# A minibinder against an RHS repeat protein

## The target and its site

The target was an RHS repeat family protein from Enterobacteriaceae, possibly a single domain of it.

Target sequence: MSTESAGVIITDSLNRREVLYTEGEGGLKRVVKKEHADGSITRSEYDEAGRLKAQTDAAGRRTEYSLHMASGAVTAVTGPDGRTVRYGYNSQRQVTSVTYPDGLRSSRGV

Its site consisted largely of β-strands and adjoining loops. The 94-residue starting binder paired its second strand with target Gly7 to Ser13, laid helix 1 across target Lys29, Val31 and Lys34, and reached target Val95 with helix 3.

Starting binder: SNPNSLTLNFGGMTRTFRFMLSPDEEDEEEREQLFRLAADEIIGMARRLARAGQRDVLRQLADSVERTIREARVSESLKRHFREALNFVRSLLQ

The predicted pose of the binder on its target:
């Protein structure tokens, strides 16, 4: 039984609307469903610490997030085709590199 | 200005976040959590813009978040989440 409710509504200047449906209490509220302006739905899964682990769109395509164990920062995003974009961070939690699936790397993020 | 909404301007568009708090009680912890979720959305927008190579729009997003932090009539505790998001956006631009 779902306890989700509309927590954040995002409206742009063209009156297109997105809704973030939230769940949880006691200091760990999280988005479990996002309704996009075209009516499509993204659903979200979380680890035991409440950090985003995966998102699944209306077509069942799942995107996975790898998280740094200590900080919770997103270190990789893996698309439905299994291809992964990876993020490197400095000690101040700033992105210093982005590595794309073909091995192409960008360090312009710092 | 409305303490239960925030507005960003970037990419030639306005985006307004409206926070839906319980009408039966106003919980500062709930408000802070909704602010955190909005900051997470900003981080997601930044990742998508960076992946798409839209650096000019990403810069506009950073500027808008900074302006929002400066002008918002909320506690510094609530602004912390947006400052963290701003730092992330700026890291993608460096």
């Amino acid at each position: 039984m779902s306890t989700e409710s509309a927590g954040v509504i995002i409206t742009d200047s063209l009156n297109r609307r997105e809704v973030l449906y939230t769940e949880g209490e006691g200091g760990l509220k999280r988005v479990v469903k996002k309704e996009h302006a075209d009516g499509s739905i993204t659903r979200s899964e979380y680890d035991e610490a409440g950090r985003l682990k995966a998102q699944t769109d209306a077509a069942g395509r799942r995107t996975e997030y790898s998280l740094h164990m200590a900080s919770g920062a997103v270190t990789a995003v893996t698309g439905p085709d299994g291809r992964t974009v990876r993020y490197g961070y400095n000690s101040q939690r700033q992105v210093t590199s982005v590595t794309y699936p073909d091995g192409l790397r960008s360090s312009r993020g710092v | 200005s409305n303490p239960n909404s925030l507005t960003l301007n970037f990419g030639g568009m306005t985006r307004t976040f409206r926070f839906m708090l319980s009408p039966d009680e106003e919980d500062e912890e709930e408000r802070e959590q909704l602010f955190r979720l909005a900051a997470d959305e900003i981080i997601g927008m930044a990742r998508r813009l960076a992946r798409a190579g839209q650096r000019d729009v990403l810069r506009q997003l950073a500027d808008s978040v900074e302006r929002t932090i400066r002008e918002a009539r909320v506690s510094e505790s609530l602004k912390r989440h947006f400052r963290e998001a701003l730092n992330f956006v700026r890291s993608l631009l460096q």

All structures and outcomes were predictions, without experimental support. Each mutant was made from, and compared with, the best design so far, termed the incumbent.

## The paired strand and helix 1

The p.Arg15Ile mutant was predicted to perform on par with the incumbent. Arg15 had only grazed target Ile10, Thr11 and Asp12. Isoleucine, well suited to strands, rested against Asp12, but neighbouring strand contacts lapsed, perhaps offsetting this.

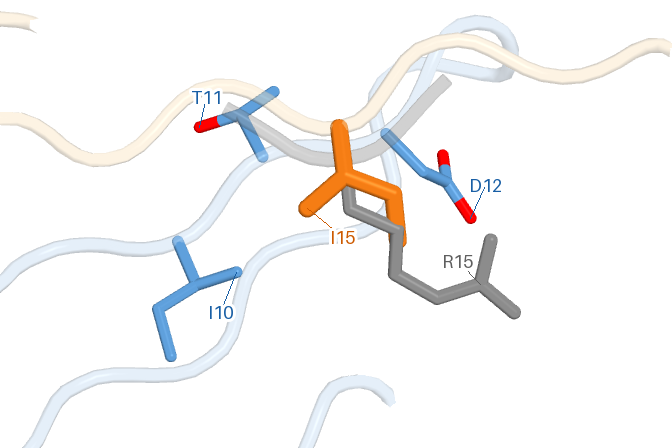
The p.Arg15Ile change by target Ile10, Thr11 and Asp12, with the old side chain gray, the new orange and the target blue. The close-ups each come from a single predicted structure, whose polar contacts are dashed; a bond that most other predictions lack is treated as absent in the text.

With p.Arg47Tyr, the modelled interaction kept its strength. Arginine had leaned on target Val74, whereas the ring met target Val77 and Tyr87, apparently an even exchange of nonpolar contact.

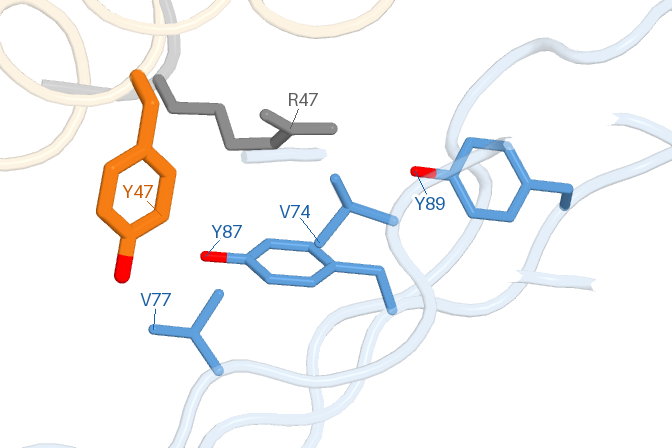
The p.Arg47Tyr change by target Val74, Val77, Tyr87 and Tyr89.

Predicted binding strength persisted with p.Glu41Asn. Glutamate had formed a salt bridge with target Lys34 while lying near the like charge of target Glu18. In a shifted pose, asparagine still touched target Ile10 and hydrogen-bonded to Glu18, so relief from repulsion may have balanced the lost bridge.

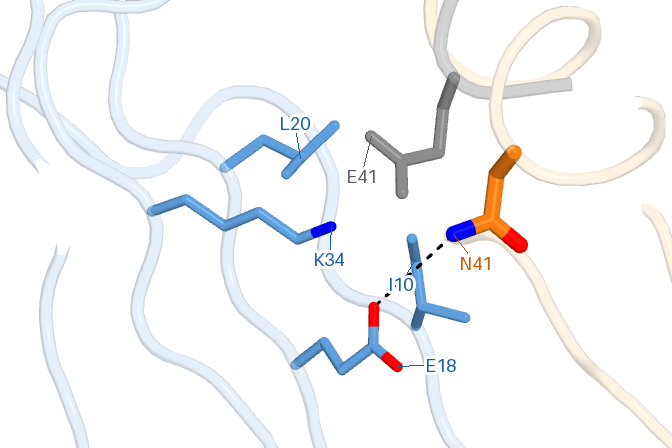
The p.Glu41Asn change by target Ile10, Glu18, Leu20 and Lys34.

The p.Glu29Ala change seemed to do nothing for predicted binding. Glutamate's hydrogen bond to the backbone of target Gly27 disappeared, and alanine found no stable partner, suggesting that the bond was dispensable.

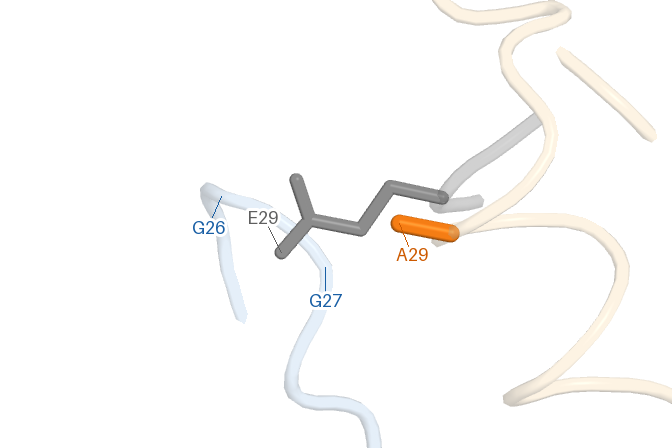
The p.Glu29Ala change by target Gly26 and Gly27.

The p.Arg18Pro mutant was expected to lose a great deal of affinity. Arg18 had paired its backbone with target Ile9, whereas the mutant could not be placed reliably on the target. Proline lacks an amide hydrogen and constrains the backbone, which probably disrupted the pairing.

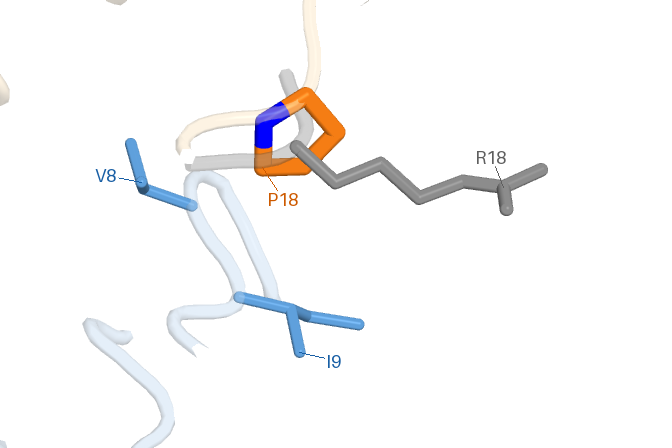
The p.Arg18Pro mutant laid onto the earlier pose, by target Val8 and Ile9.

In the models, p.Glu30Asn performed about as well as the incumbent. Glutamate had lain against target Lys29, while the shorter asparagine merely brushed it and target Gly27. Binder Glu25 formed a salt bridge to Lys29, possibly compensating.

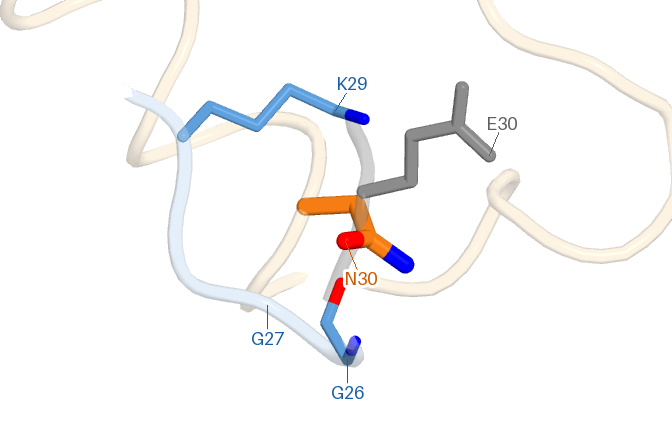
The p.Glu30Asn change by target Gly26, Gly27 and Lys29.

The computed interaction also held its strength with p.Phe19Tyr. Phenylalanine had sat against target Val8, whereas the more polar tyrosine only skimmed Val8 and Gly7. Contacts appeared elsewhere, including one between binder Arg51 and target Val85, without net benefit.

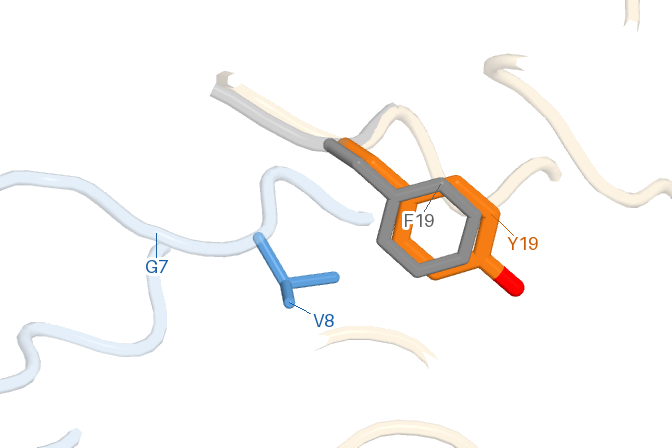
The p.Phe19Tyr change by target Gly7 and Val8.

For p.Arg18Glu, the predicted strength of binding persisted. Backbone pairing with target Ile9 survived the charge reversal, implying that the main chain mattered more here than the charge.

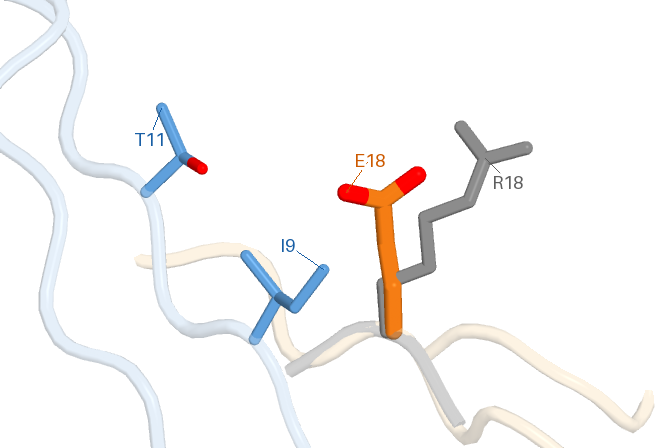
The p.Arg18Glu change by target Ile9 and Thr11.

The p.Phe17Ile change made no evident difference to the prediction. The ring had covered target Val8 and Ile10; isoleucine retained only Ile10, and binder Phe19 also left Val8. A smaller hydrophobic residue apparently sufficed.

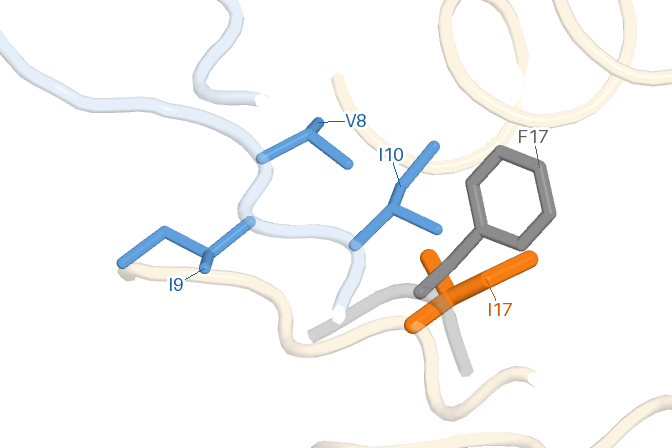
The p.Phe17Ile change by target Val8, Ile9 and Ile10.

## The helical contacts and the adjoining strand

The p.Arg90Ala mutant was expected to keep the incumbent's affinity. Neither residue at this helix 3 position engaged the target consistently, so there was presumably little to lose.

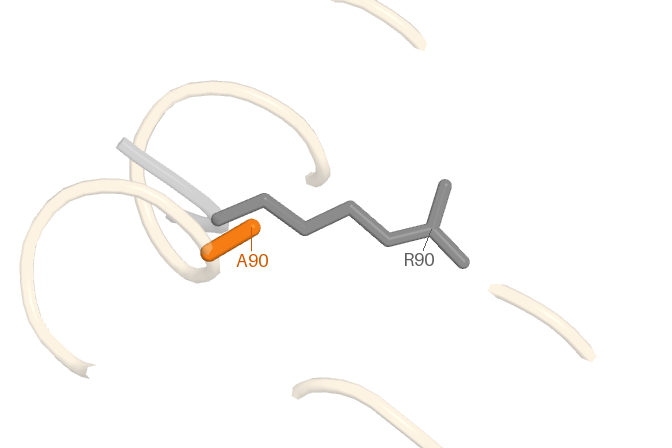
The p.Arg90Ala change, with no target residue near enough to draw.

The p.Glu29Gln mutant was predicted to match the incumbent, which was still the starting design. Glutamine rested on target Gly26 instead of bonding to the Gly27 backbone. Like alanine, it suggested that this position needed no charge.

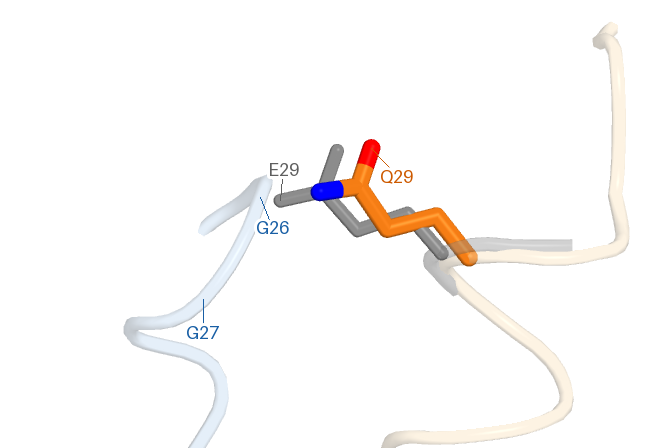
The p.Glu29Gln change by target Gly26 and Gly27.

With p.Leu37Gln, the modelled interaction gained strength, and the mutant became the incumbent. Leucine had contacted target Thr22, Lys29 and Val31. Glutamine kept Val31 and hydrogen-bonded to the Lys29 backbone, as binder Arg36 ceased to do. Further away, binder Arg51 met target Tyr100 and binder Phe88 met target Tyr87, so the gain may have come partly from resettling of the helices.

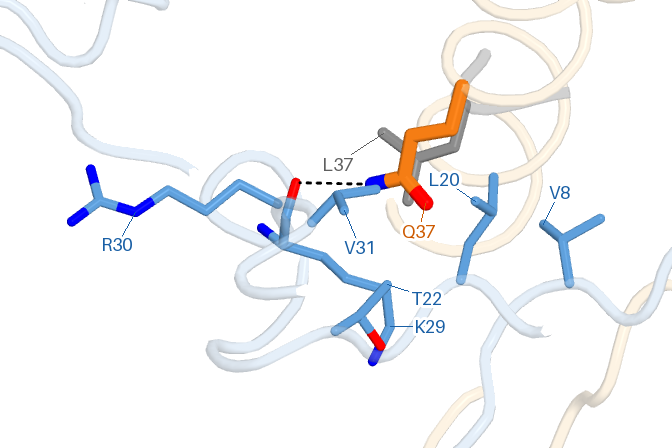
The p.Leu37Gln change by target Thr22, Lys29, Arg30 and Val31.

Computed binding strength persisted with p.Thr14Ser. Both residues made the same backbone hydrogen bonds with target Ser13, which evidently did not require threonine's methyl group.

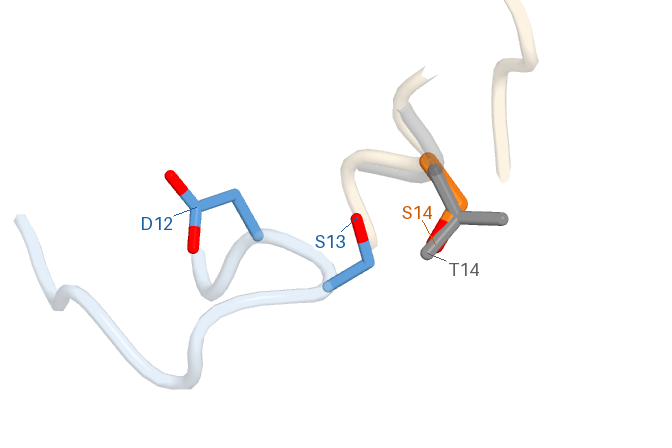
The p.Thr14Ser change by target Asp12 and Ser13.

The p.Ala50Leu change seemed to help predicted binding and was carried forward alongside Gln37. Alanine, on helix 1, had scarcely reached target Tyr100, whereas leucine settled against target Val98, plausibly covering more nonpolar surface. Binder Phe88 left target Tyr87, but helix 3 gained elsewhere: Asn87 bonded to the target Gln92 backbone, and Ser91 and Leu92 met target Gln94 and Val95, respectively.

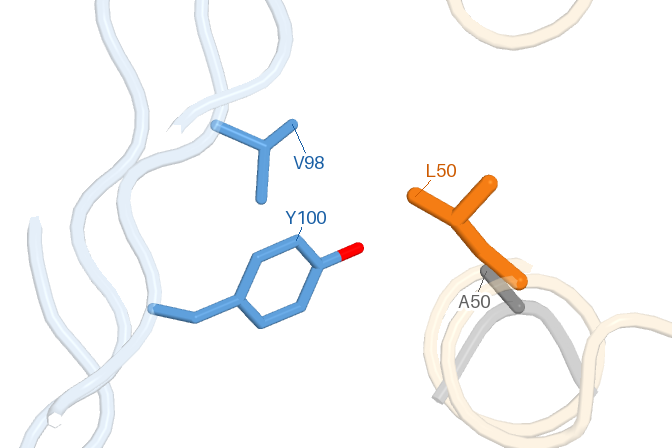
The p.Ala50Leu change by target Val98 and Tyr100.

The p.Leu92Phe mutant was expected to lose affinity and was discarded. Leucine had touched target Val95, and phenylalanine extended to target Tyr87 and Val98 as well. However, binder Asn87 lost its hydrogen bond, binder Arg51 left target Val85, and binder Arg15 left target Ile10. The ring may have been too bulky for a patch already occupied by Leu50.

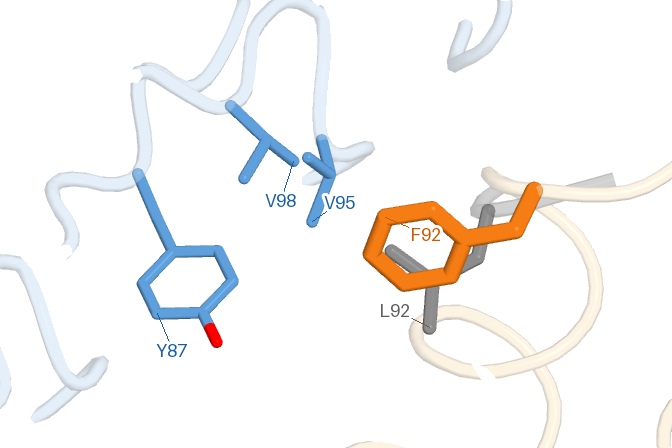
The p.Leu92Phe change by target Tyr87, Val95 and Val98.

Retested alongside Gln37 and Leu50, p.Thr14Ser was predicted to perform on par with the incumbent. Its backbone bonds with target Ser13 were again preserved, and threonine was retained.

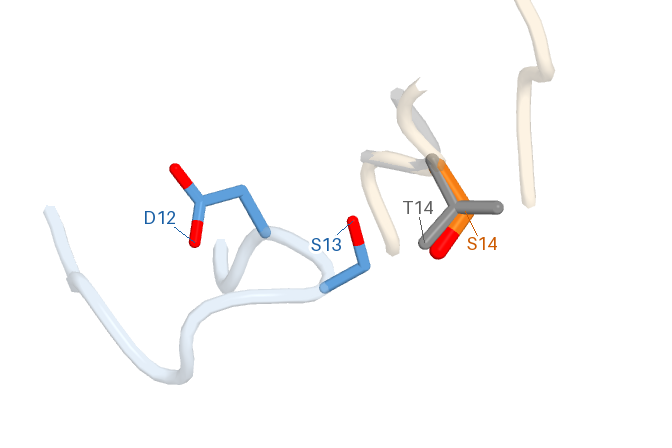
The p.Thr14Ser change in the Leu50 background, by target Asp12 and Ser13.

With p.Gln37Ile, the modelled interaction grew stronger, giving a new incumbent. Glutamine had bonded to the target Lys29 backbone and touched target Arg30 and Val31. Isoleucine lay against Lys29 and Val31, while binder Arg36 resumed the backbone bond. Because leucine had allowed that bond too, yet trailed glutamine, neither the bond nor hydrophobicity alone explained the order. Side-chain shape may have mattered, as neither replacement shared leucine's contact with target Thr22.

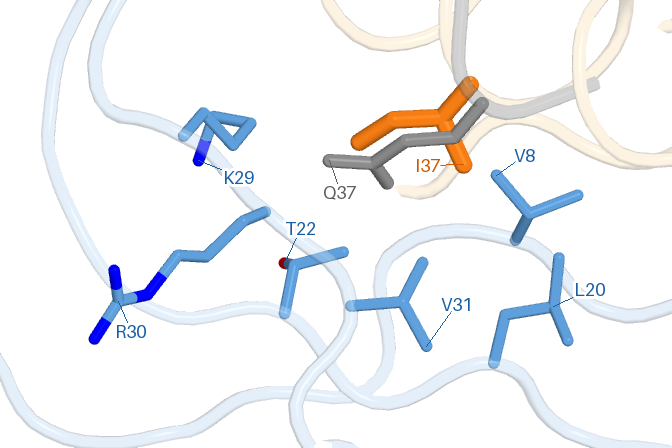
The p.Gln37Ile change by target Thr22, Lys29, Arg30 and Val31.

For p.Arg18Phe, predicted binding strength persisted, and arginine stayed. The ring preserved the backbone pairing with target Ile9 and added side-chain contact with target Ile9 and Thr11. The absence of a gain again pointed to the main chain as this position's contribution.

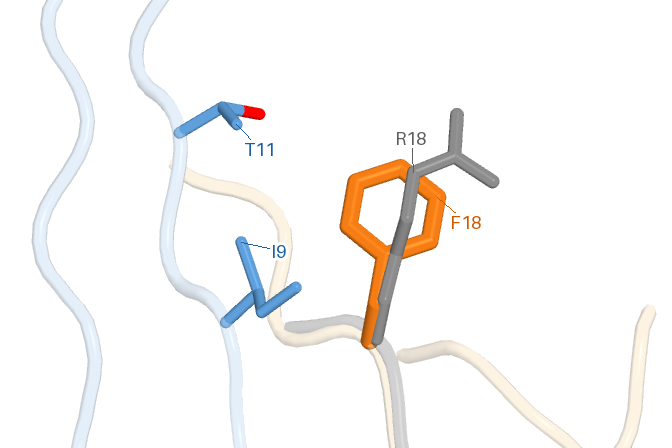
The p.Arg18Phe change by target Ile9 and Thr11.

## The interface as a whole

The best design was p.Leu37Ile+p.Ala50Leu relative to the start. It was predicted to bind far better than the starting binder, with a confidently modelled interface.

Final binder: SNPNSLTLNFGGMTRTFRFMLSPDEEDEEEREQLFRIAADEIIGMARRLLRAGQRDVLRQLADSVERTIREARVSESLKRHFREALNFVRSLLQ

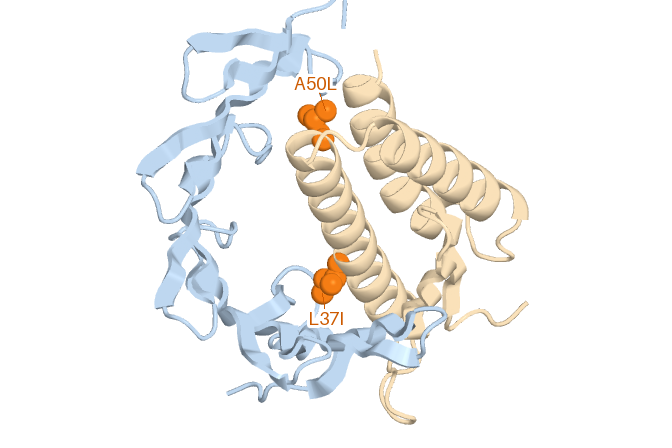
The final complex, with the target pale blue, the binder pale orange and the side chains that differ from the start as orange spheres.

The predictions favored an intact strand pairing, in which binder Thr14, Thr16, Arg18 and Met20 bonded through their backbones to target Ser13, Thr11, Ile9 and Gly7. The side chains tested there were largely interchangeable, apart from proline at position 18. Hydrophobic residues at binder positions 17, 19 and 34 covered target Val8 and Ile10, with some latitude at 17 and 19.

The predicted gains came from helix 1. Position 37 did best with the β-branched isoleucine against target Lys29 and Val31. Position 50 preferred leucine to alanine, although its contact with target Val98 was not evident in the final model, leaving the mechanism uncertain. Helix 3 surrounded target Val95 with Phe88, Ser91 and Leu92, and leucine was preferred to phenylalanine at 92. The charges at binder positions 29, 30, 41, 47 and 90 could each be removed without predicted cost. What the models disfavored was proline within the paired strand and aromatic bulk at position 92, even when it reached more of the target.